# Side-chain changes in a minibinder against an NlpE-like protein

An arginine projects from one strand of the target, an NlpE-like protein from Roseibium, beside a largely hydrophobic site formed by strands, helices and loops. A 79-residue helical minibinder was varied against this site. All structures and binding outcomes reported here were computed, and none was measured in an assay.

Target sequence: MKAIKLLTLTLLLVGCQTGLKEGTLVSSFPPEGWETTVTDSRTQYLCNPPACASTELILVDDLPIAGLSEKLIRDGKVGPDVVAKVDAYVTKARKGAYKAEAALPVSTDSYAGFRHKATLTEDGKIIFMAGQSIVQGSRGVIVLSLAHDNETAERNLNSYLIATKVERPQ

Starting binder: MSLSKFVKEYLKKNGIKSEEAKFILALANELYFDAEIFIRFYYITENKSKKNKKKAKKKIKKLYKIVLKVFKKIAKEFE

Here is the predicted structure of the unmutated complex.
């Protein structure tokens, strides 16, 4: 029966979306040569040599939040100052190896969140992170872009966001 | 254990009820721990030596200890 198999395939395609309600995040990422891995709470896009000059990574992770709403962010109850506290604790715990810029609030009709930018120094190498948290209602995901230079991390995050549509559920 | 599972188990085991604290701990996990996934993939994918894989696993174990200290401090401030 073709109808049952079609419903199963539809559910599997929705299973590539993390954290947000079914059908609210639809993406045409990744580019050719990237490898996609999907688990129950994460979608990972990985580019290794020779497809990319060095390893590049996009993670789309569930934010395991319950009851936290987009309203808390829009009302300013969770603002850049709260994100700065998190960054400060991580910086202290890593003895300065983690450095973050002030998060920038992001708000659209369909979600609220923050744009994130940081570096982690490990074994003399700098790992660059660009990210965007996306909170809709009481659900959330974070998109993280990791690369060996800032321009690459930012470009890949922007490419993901351009390739991705976040709608309100009907 | 996945990083999302780590946060869920921490919240459950410690009875964290504040929705603000839950969001902050979840965000800290993703901003901090997900860079560690990149380090592990870097050591495995670009330099696939047994030495580098062992080094990456050791760094991840050390990281969990540090994160527990950070989570306790954040949870105390918001509970």
């Amino acid at each position: 029966m073709k109808a049952i198999k079609l419903l199963t395939l539809t559910l599997l395609l929705v299973g590539c979306q993390t954290g947000l309600k079914e059908g609210t995040l639809v993406s045409s990422f990744p580019p050719e040569g990237w490898e996609t891995t999907v688990t129950d709470s994460r979608t990972q896009y990985l580019c290794n040599p020779p497809a990319c000059a060095s390893t590049e990574l996009i993670l789309v992770d569930d934010l395991p939040i319950a009851g936290l709403s987009e309203k808390l962010i829009r009302d300013g109850k969770v603002g850049p100052d709260v994100v700065a506290k998190v960054d400060a604790y991580v910086t202290k715990a890593r003895k300065g190896a983690y450095k973050a810029e002030a998060a920038l609030p992001v708000s659209t009709d369909s979600y609220a969140g923050f744009r994130h930018k940081a570096t982690l120094t490990e074994d003399g190498k700098i790992i660059f992170m660009a990210g965007q948290s996306i909170v809709q209602g009481s659900r959330g995901v974070i998109v993280l872009s990791l690369a060996h230079d800032n321009e690459t991390a930012e470009r890949n995050l922007n490419s993901y966001l351009i390739a991705t549509k976040v709608e309100r559920p009907q | 254990m996945s990083l999302s599972k780590f946060v869920k188990e921490y919240l459950k085991k410690n009875g964290i009820k504040s929705e603000e604290a839950k969001f902050i701990l979840a965000l800290a996990n993703e901003l901090y721990f997900d860079a560690e996934i990149f380090i592990r993939f870097y050591y495995i994918t670009e330099n696939k030596s047994k030495k580098n894989k062992k080094k990456a696993k050791k760094k991840i174990k050390k990281l969990y200890k540090i994160v527990l200290k950070v989570f306790k401090k954040i949870a105390k401030e918001f509970e």

The binder's second helix supplied most of the starting interface, flanked by its first and third. Each round changed binder residues in the best design so far and was compared with that design.

## Round 1

Glutamate 20 was changed to arginine, isoleucine 39 to phenylalanine and isoleucine 66 to glutamine. The original residues, two in helix 2 and one in helix 3, touched target Val78, Glu122 and Ala93, respectively.

The combination was predicted to be favorable for binding and was carried forward. Arg20 added a hydrogen bond to the backbone of target Lys77, and Phe39 extended to target Ile127, while Gln66 only grazed the surface. The bond and the broader packing may both have helped.

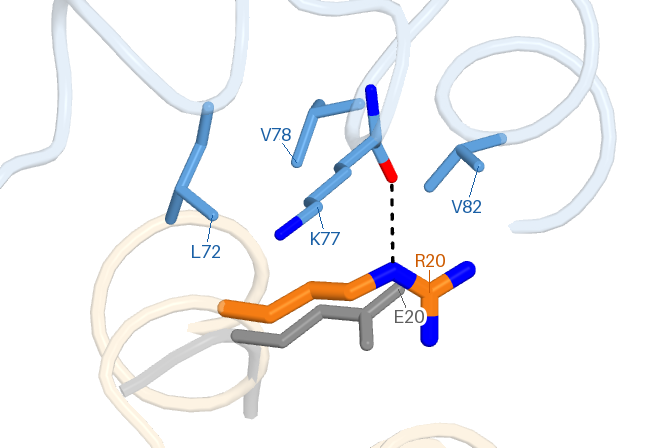
Glutamate 20 to arginine near target Lys77 and Val78, with the old side chain gray, the new one orange and target residues blue. Only one of the repeated predictions is pictured each time, with dashes for its possible hydrogen bonds; only those that persist from model to model count as bonds in the text.

## Round 2

Glutamate 19 was changed to methionine, phenylalanine 39 to glutamine and lysine 59 to alanine. Glu19 lay against target Ala66 and Gly67, Phe39 against Glu122 and Ile127, and Lys59, in helix 3, formed salt bridges with Glu122 and Asp123.

The variant was classed as affinity-lowering in the prediction and was dropped. Met19 touched target Gly67 and Leu68, but Gln39 lost Ile127 and Ala59 made no lasting contact. Giving up both hydrophobic packing and charge pairing probably contributed.

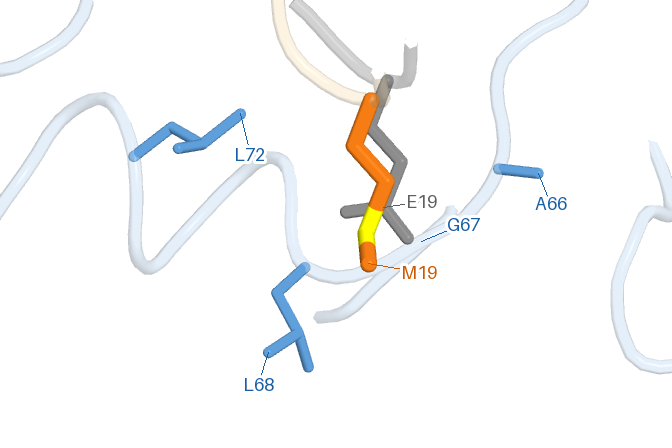
Glutamate 19 to methionine beside target Ala66, Gly67 and Leu68.

## Round 3

Arginine 20, which contacted target Lys77 and Val78, was changed to histidine, and alanine 26, which rested on target Pro64, to glutamate.

Predicted affinity decreased sharply, and the pair was discarded. No reliable binding pose emerged. Histidine may have been too short to replace arginine, or glutamate too large and charged for the space beside the proline.

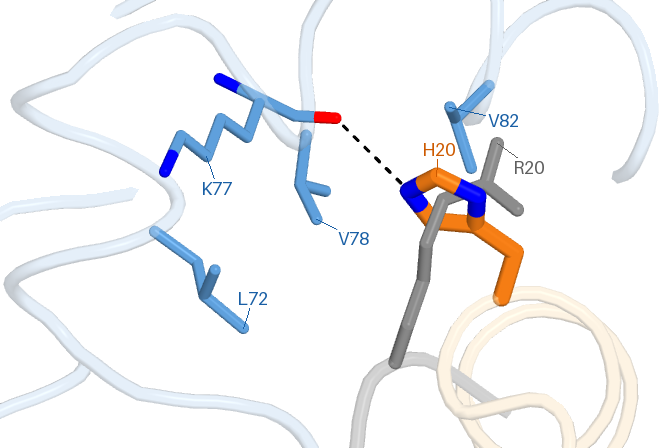
Arginine 20 to histidine near target Lys77 and Val78.

## Round 4

Glutamate 19, against target Ala66 and Gly67, was changed to isoleucine, and phenylalanine 39, against target Glu122 and Ile127, to tyrosine.

These changes left a weaker predicted binder and were not kept. Ile19 touched target Gly67 and Leu72. Tyr39 hydrogen-bonded to target Glu122 but lost Ile127, and binder Tyr42 lost its bond to target Lys125. As in round 2, a more polar residue 39 gave up packing, although both rounds also removed Glu19.

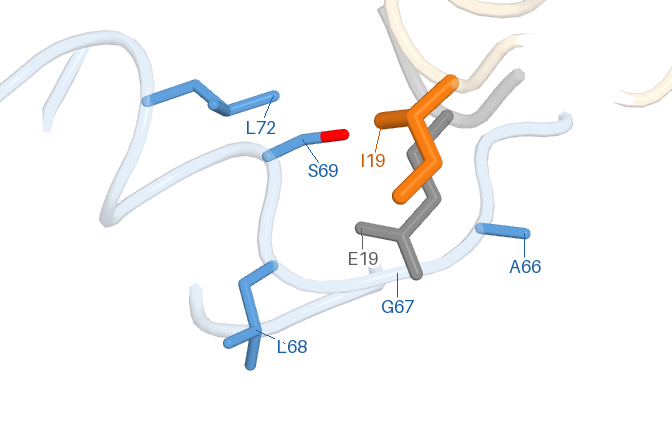
Glutamate 19 to isoleucine beside target Gly67 and Leu72.

## Round 5

Phenylalanine 23 was changed to lysine and phenylalanine 78 to leucine. Phe23 sat among target Ile65, Ile73, Val78 and Val135, while Phe78, in helix 3, touched target Val82 and Lys85.

The pair was computed to be highly unfavorable for binding and was dropped. The binder could not be placed with confidence. Introducing a charge into the hydrophobic cluster around position 23 was a plausible cause.

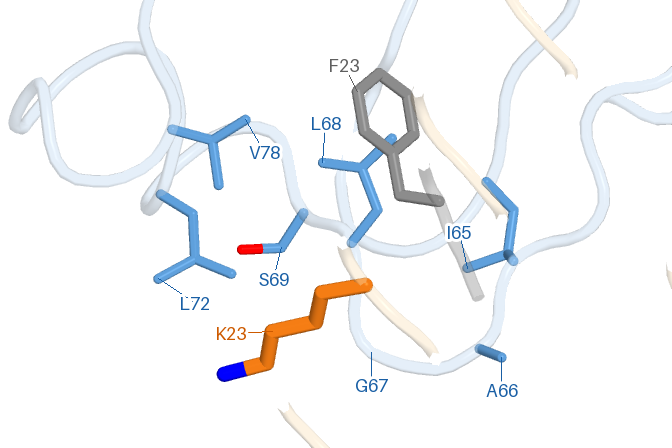
Phenylalanine 23 to lysine near target Ile65, Leu72 and Val78.

## Round 6

In helix 3, lysine 73 was changed to glycine and glutamate 77 to alanine. Both lay against target Tyr89, and Glu77 also hydrogen-bonded to it and formed a salt bridge with target Lys85.

The prediction marked this variant as affinity-lowering, and it was set aside. Ala77 still touched the tyrosine but lost both polar interactions, and Gly73 hardly reached it. Glycine may also have loosened the helix.

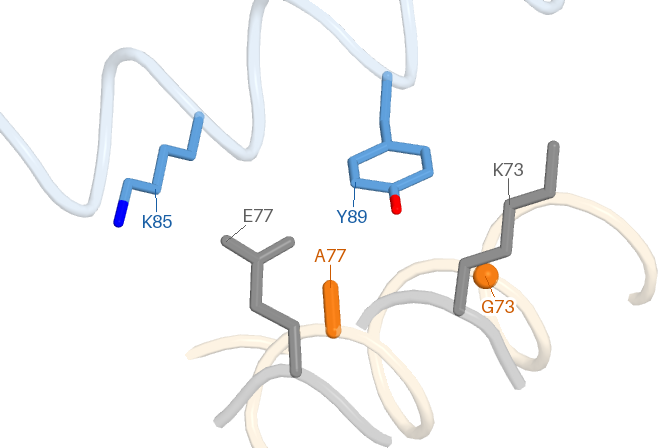
Glutamate 77 to alanine and lysine 73 to glycine beside target Lys85 and Tyr89.

## Round 7

In helix 2, alanine 28 was changed to tyrosine and leucine 31 to methionine. Ala28 just brushed target Val86, and Leu31 contacted target His116 and Ile142.

Modelled affinity fell steeply, and neither change was retained. With no dependable pose, the cause was uncertain, but a tyrosine ring may not have fitted where alanine faced the target's helix.

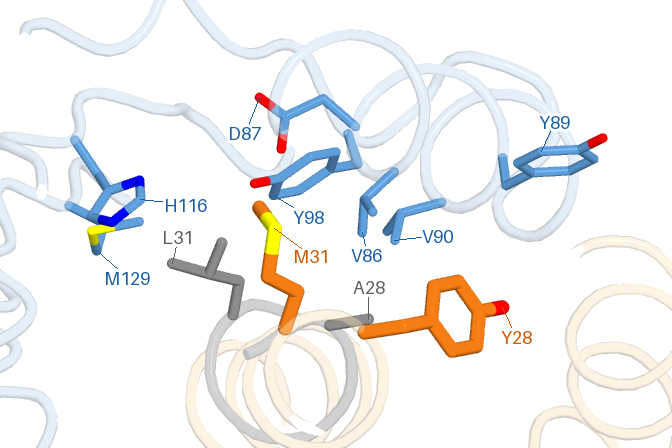
Leucine 31 to methionine and alanine 28 to tyrosine near target Val86, Tyr98 and His116.

## Round 8

Alanine 26, on target Pro64, was changed to serine, and aspartate 34 to phenylalanine. Asp34, midway along helix 2, formed a salt bridge with target Arg42 but also lay against Leu59 and Leu144, close to the like-charged Asp61.

The changes produced a much stronger predicted binder, which became the best design so far. Ser26 touched target Leu63, and Phe34 settled among target Tyr98, Leu120, Ile127, Met129 and Leu146. Burying a ring in place of a carboxylate probably outweighed the lost salt bridge, though the serine's share was not isolated. Binder Arg20 lost its backbone hydrogen bond.

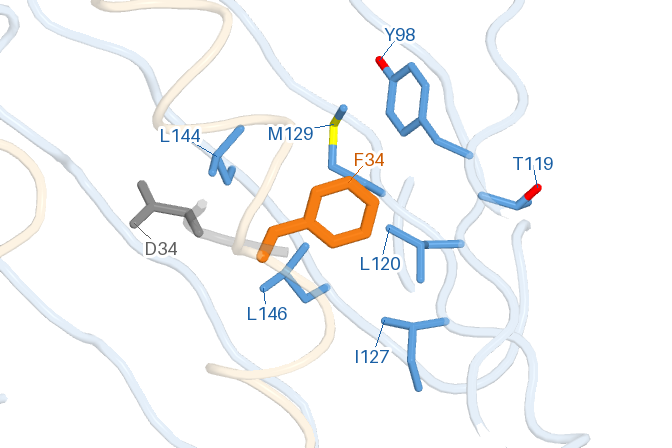
Aspartate 34 to phenylalanine among target Tyr98, Leu120, Ile127, Met129 and Leu146.

## Round 9

Serine 26, against target Leu63, was changed to lysine, and glutamate 30 to alanine. Glu30 touched target Ile142 and Asp61, despite sharing the latter's charge.

The pair was predicted to be strongly unfavorable for binding and was discarded. No trustworthy pose was obtained. Together with round 3, this suggested little room for a long, charged residue at position 26, although the loss of Glu30 could also have mattered.

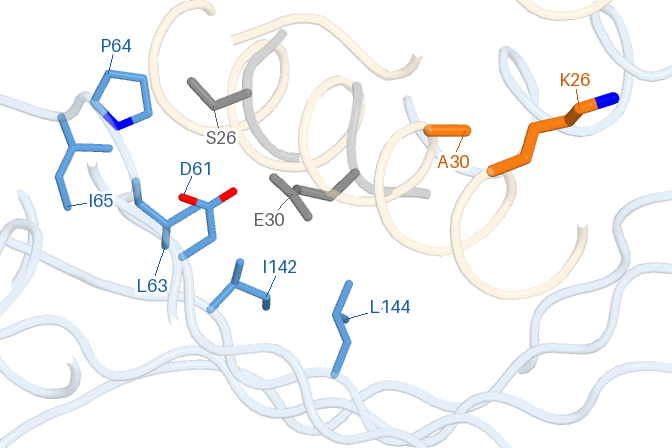
Glutamate 30 to alanine and serine 26 to lysine near target Asp61, Leu63 and Ile142.

## Round 10

Isoleucine 24, on target Val82 and Val86, was changed to methionine, and phenylalanine 38 to asparagine. Phe38, late in helix 2, contacted target Thr55, Leu57, Ile127, Leu146, Ala147 and His148.

This variant was modelled as severely affinity-lowering and was dropped. Its placement on the target was unresolved. A small polar amide probably could not cover the mostly nonpolar surface beneath the ring.

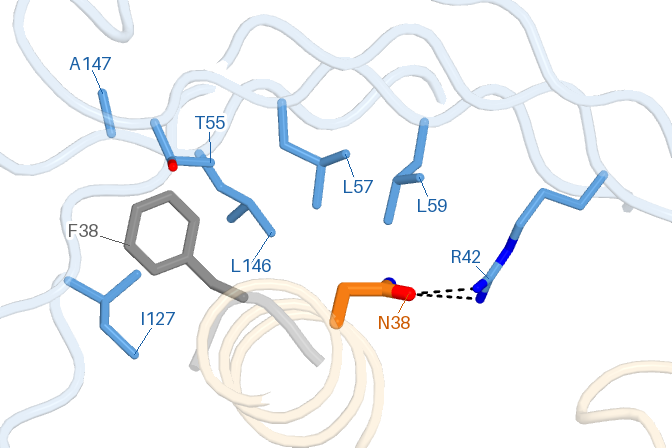
Phenylalanine 38 to asparagine near target Leu57, Ile127 and Leu146.

## Round 11

In helix 2, leucine 31 was changed to glutamine and glutamate 36 to aspartate. Leu31 now rested on target Tyr98, and Glu36 formed a salt bridge with target Arg94.

Computed affinity decreased greatly, so the best design so far stood. Gln31 only skimmed target Asp87, Tyr98 and His116, and Asp36 lost the bridge. Position 31 may have needed a nonpolar side chain, and position 36 the longer reach of glutamate.

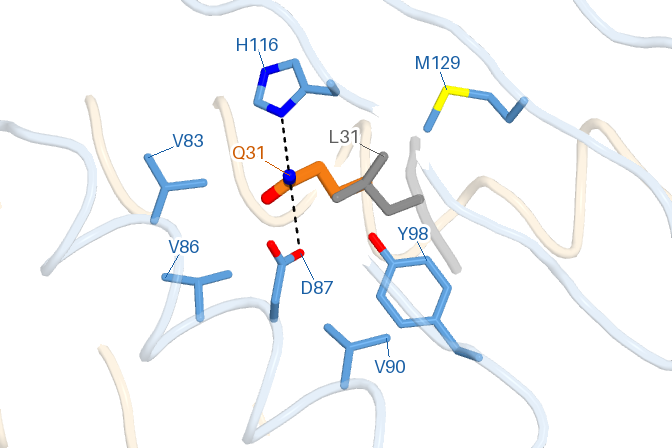
Leucine 31 to glutamine near target Asp87, Tyr98 and His116.

## Round 12

Isoleucine 37 was changed to glutamine and phenylalanine 41 to tyrosine. Both faced the target's strands from helix 2, Ile37 touching Leu59 and Phe41 touching Gln44, Leu46 and Leu57.

The pair left a stronger predicted binder and was carried forward. Both residues kept those contacts, while Gln37 added a hydrogen bond to target Arg42 and Tyr41 added one to target Gln44. Polar groups apparently suited this edge because they found partners without sacrificing that packing.

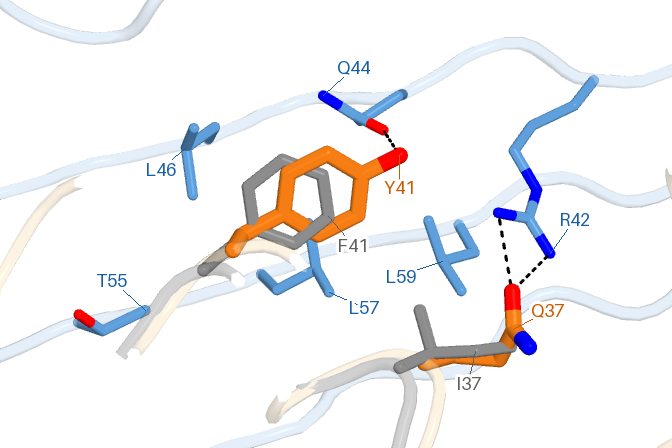
Phenylalanine 41 to tyrosine and isoleucine 37 to glutamine beside target Arg42, Gln44 and Leu59.

## Round 13

Serine 4 was changed to lysine, lysine 8 to tyrosine and phenylalanine 38 to arginine. In helix 1, Ser4 hydrogen-bonded to the backbone of target Asp62, and Lys8 touched target Thr18 and Pro64. Phe38 occupied the patch around target Ile127 and Leu146.

The set was predicted to be very unfavorable for binding and was not kept. The binder shifted, leaving Lys4 on target Ser41, Tyr8 on Pro64 and Arg38 on Ile127 alone. Lost ring packing and the broken backbone bond were both plausible causes.

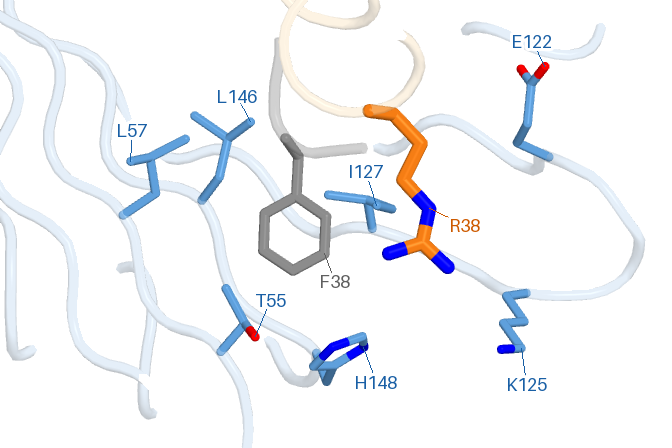
Phenylalanine 38 to arginine near target Ile127, Leu146 and His148.

## Round 14

Valine 7, which rested on target Pro64 from helix 1, was changed to tyrosine, and phenylalanine 38, on the Ile127 and Leu146 patch, to arginine.

The variant was computed to be strongly affinity-lowering and was discarded. Tyr7 scarcely met the proline, Arg38 only brushed target Leu57, and binder Ser2, Ser4 and Lys8 lost contacts. Both anchoring regions appeared to have loosened.

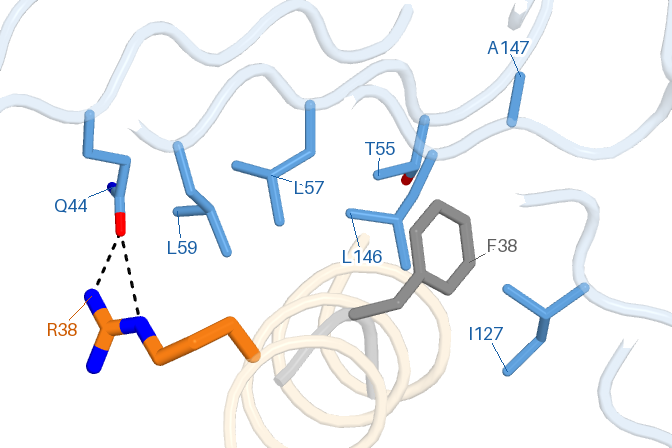
Phenylalanine 38 to arginine near target Leu57, Ile127 and Leu146.

## Round 15

Glutamate 46 was changed to aspartate and isoleucine 74 to methionine. Glu46, at the end of helix 2, touched target Pro49 and Ser54 and hydrogen-bonded to Thr55 and His148. Ile74, in helix 3, lay on target Tyr89.

Predicted affinity dropped substantially, and the pair was abandoned. Met74 kept the tyrosine and added target Val86, but Asp46 held no stable contact, and binder Thr45 lost its bond to target Asn48. Aspartate was probably too short to sustain this network.

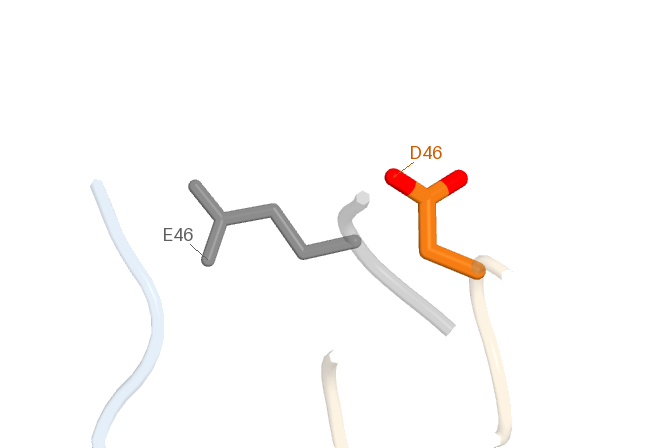
Glutamate 46 to aspartate, with the old binder overlaid on the new pose and no target residue near enough to draw.

## Round 16

Phenylalanine 23 was changed to leucine, phenylalanine 38 to arginine and threonine 45 to alanine. Phe23 contacted target Leu63, Ile65, Ile73, Val78, Phe114 and Val135. Phe38 covered the patch around target Leu146, and Thr45 hydrogen-bonded to target Asn48.

The result was a far weaker predicted binder, which was dropped. Leu23 retained only target Ile73 and Val78, Arg38 lay near the like-charged target Arg42, and Ala45 lost contact. Binder Ile24 and Leu27 also lost packing, suggesting that helix 2 sat less snugly.

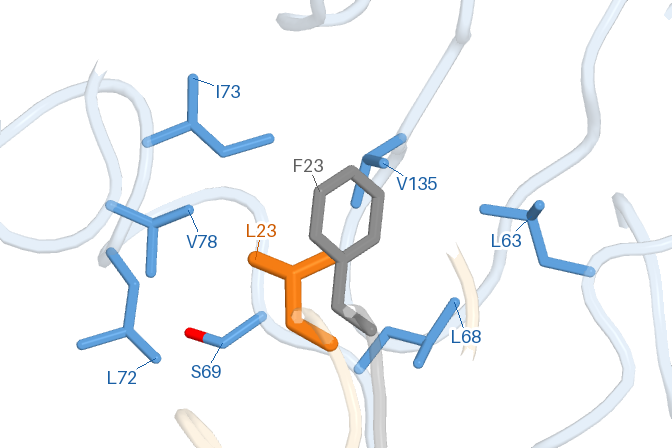
Phenylalanine 23 to leucine near target Leu63, Ile73, Val78 and Val135.

## Round 17

Phenylalanine 23 was changed to leucine and phenylalanine 38 to arginine, with Thr45 left in place. The rings occupied the target's patches around Ile73 and Leu146, respectively.

This pair was predicted to be highly unfavorable for binding and was not retained. Leu23 reached target Ile65, Ile73 and Val78 but missed Phe114 and Val135, and Arg38 again approached target Arg42. The large predicted loss in round 16 therefore did not require the threonine change, although the two ring replacements remained unseparated.

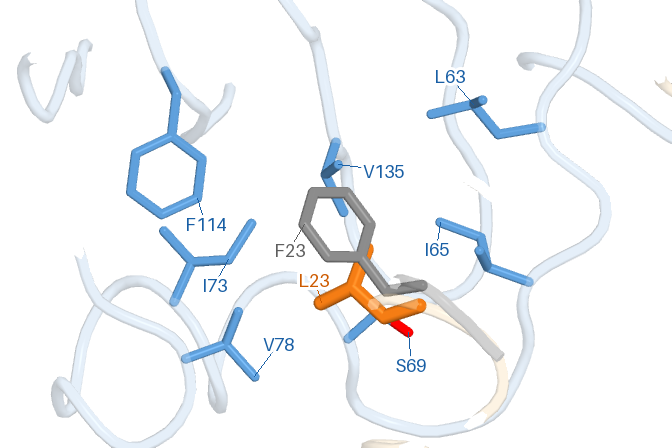
Phenylalanine 23 to leucine among target Ile65, Ile73, Val78 and Phe114.

## Round 18

Serine 4, bonded to the backbone of target Asp62, was changed to lysine, and glutamate 30, against target Asp61 and Ile142, to methionine.

The variant was modelled as greatly affinity-lowering and was discarded. Lys4 formed a salt bridge with target Asp61 and a hydrogen bond with Ser41, and Met30 touched target Leu63, His116 and Ile142. These favorable-looking contacts did not explain the outcome. The binder had moved, however, with its Ser2, Lys8 and Arg20 all losing contacts.

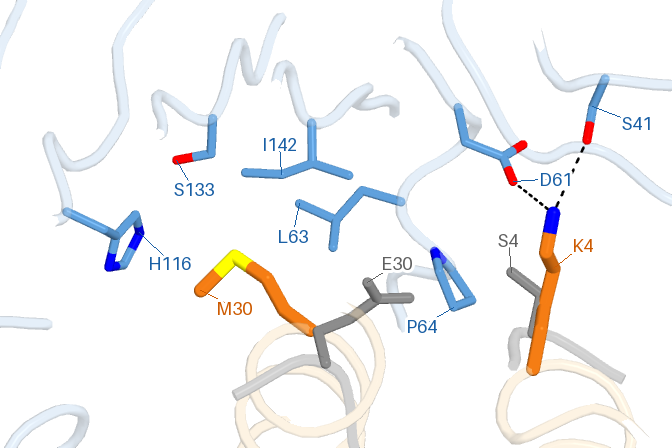
Glutamate 30 to methionine and serine 4 to lysine near target Ser41, Asp61 and Ile142, with the old binder overlaid on the new pose.

## What the predictions favor at this site

The best design overall came from round 12 and included the changes from rounds 1 and 8. It carried Arg20, Ser26, Phe34, Gln37, Phe39, Tyr41 and Gln66, had a confidently modelled interface, and was predicted to bind far better than the starting design.

Final binder: MSLSKFVKEYLKKNGIKSERAKFILSLANELYFFAEQFFRYYYITENKSKKNKKKAKKKIKKLYKQVLKVFKKIAKEFE

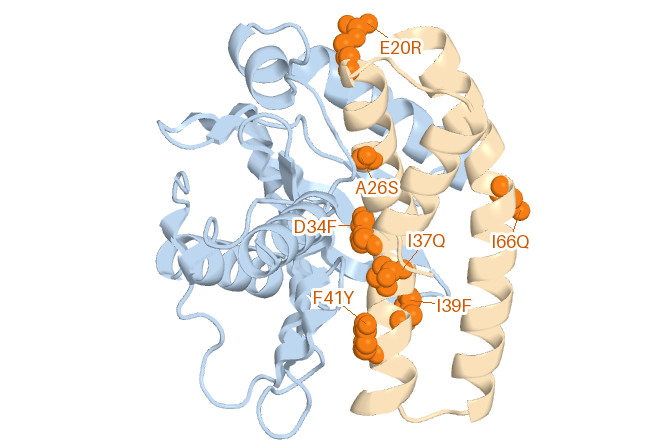
The final complex, with the target pale blue, the binder pale orange and side chains that differ from the start shown as orange spheres.

Because changes came in groups, the preferences at single positions were inferred. The predictions favored a hydrophobic face on binder helix 2: Phe23 in the cluster around target Ile73 and Phe114, Leu31 on target Tyr98, Phe34 among target Leu120 and Met129, Phe38 on target Leu146, and Phe39 on target Ile127.

Around this core, they favored polar side chains that reached a partner. Binder Gln37 and Tyr41 bonded to target Arg42 and Gln44, Glu36 paired with target Arg94, and Glu46 bonded to target Thr55 and His148. On the flanking helices, binder Ser4 met the backbone of target Asp62, Lys59 paired with target Glu122, and Glu77 engaged target Lys85 and Tyr89.

The predictions argued against charged or smaller replacements for the core rings, long or bulky residues at binder positions 26 and 28, and shortening Glu36 or Glu46. Neither variant that removed binder Glu30 helped, despite its closeness to target Asp61, and new contacts did not compensate when the binder shifted from its established pose.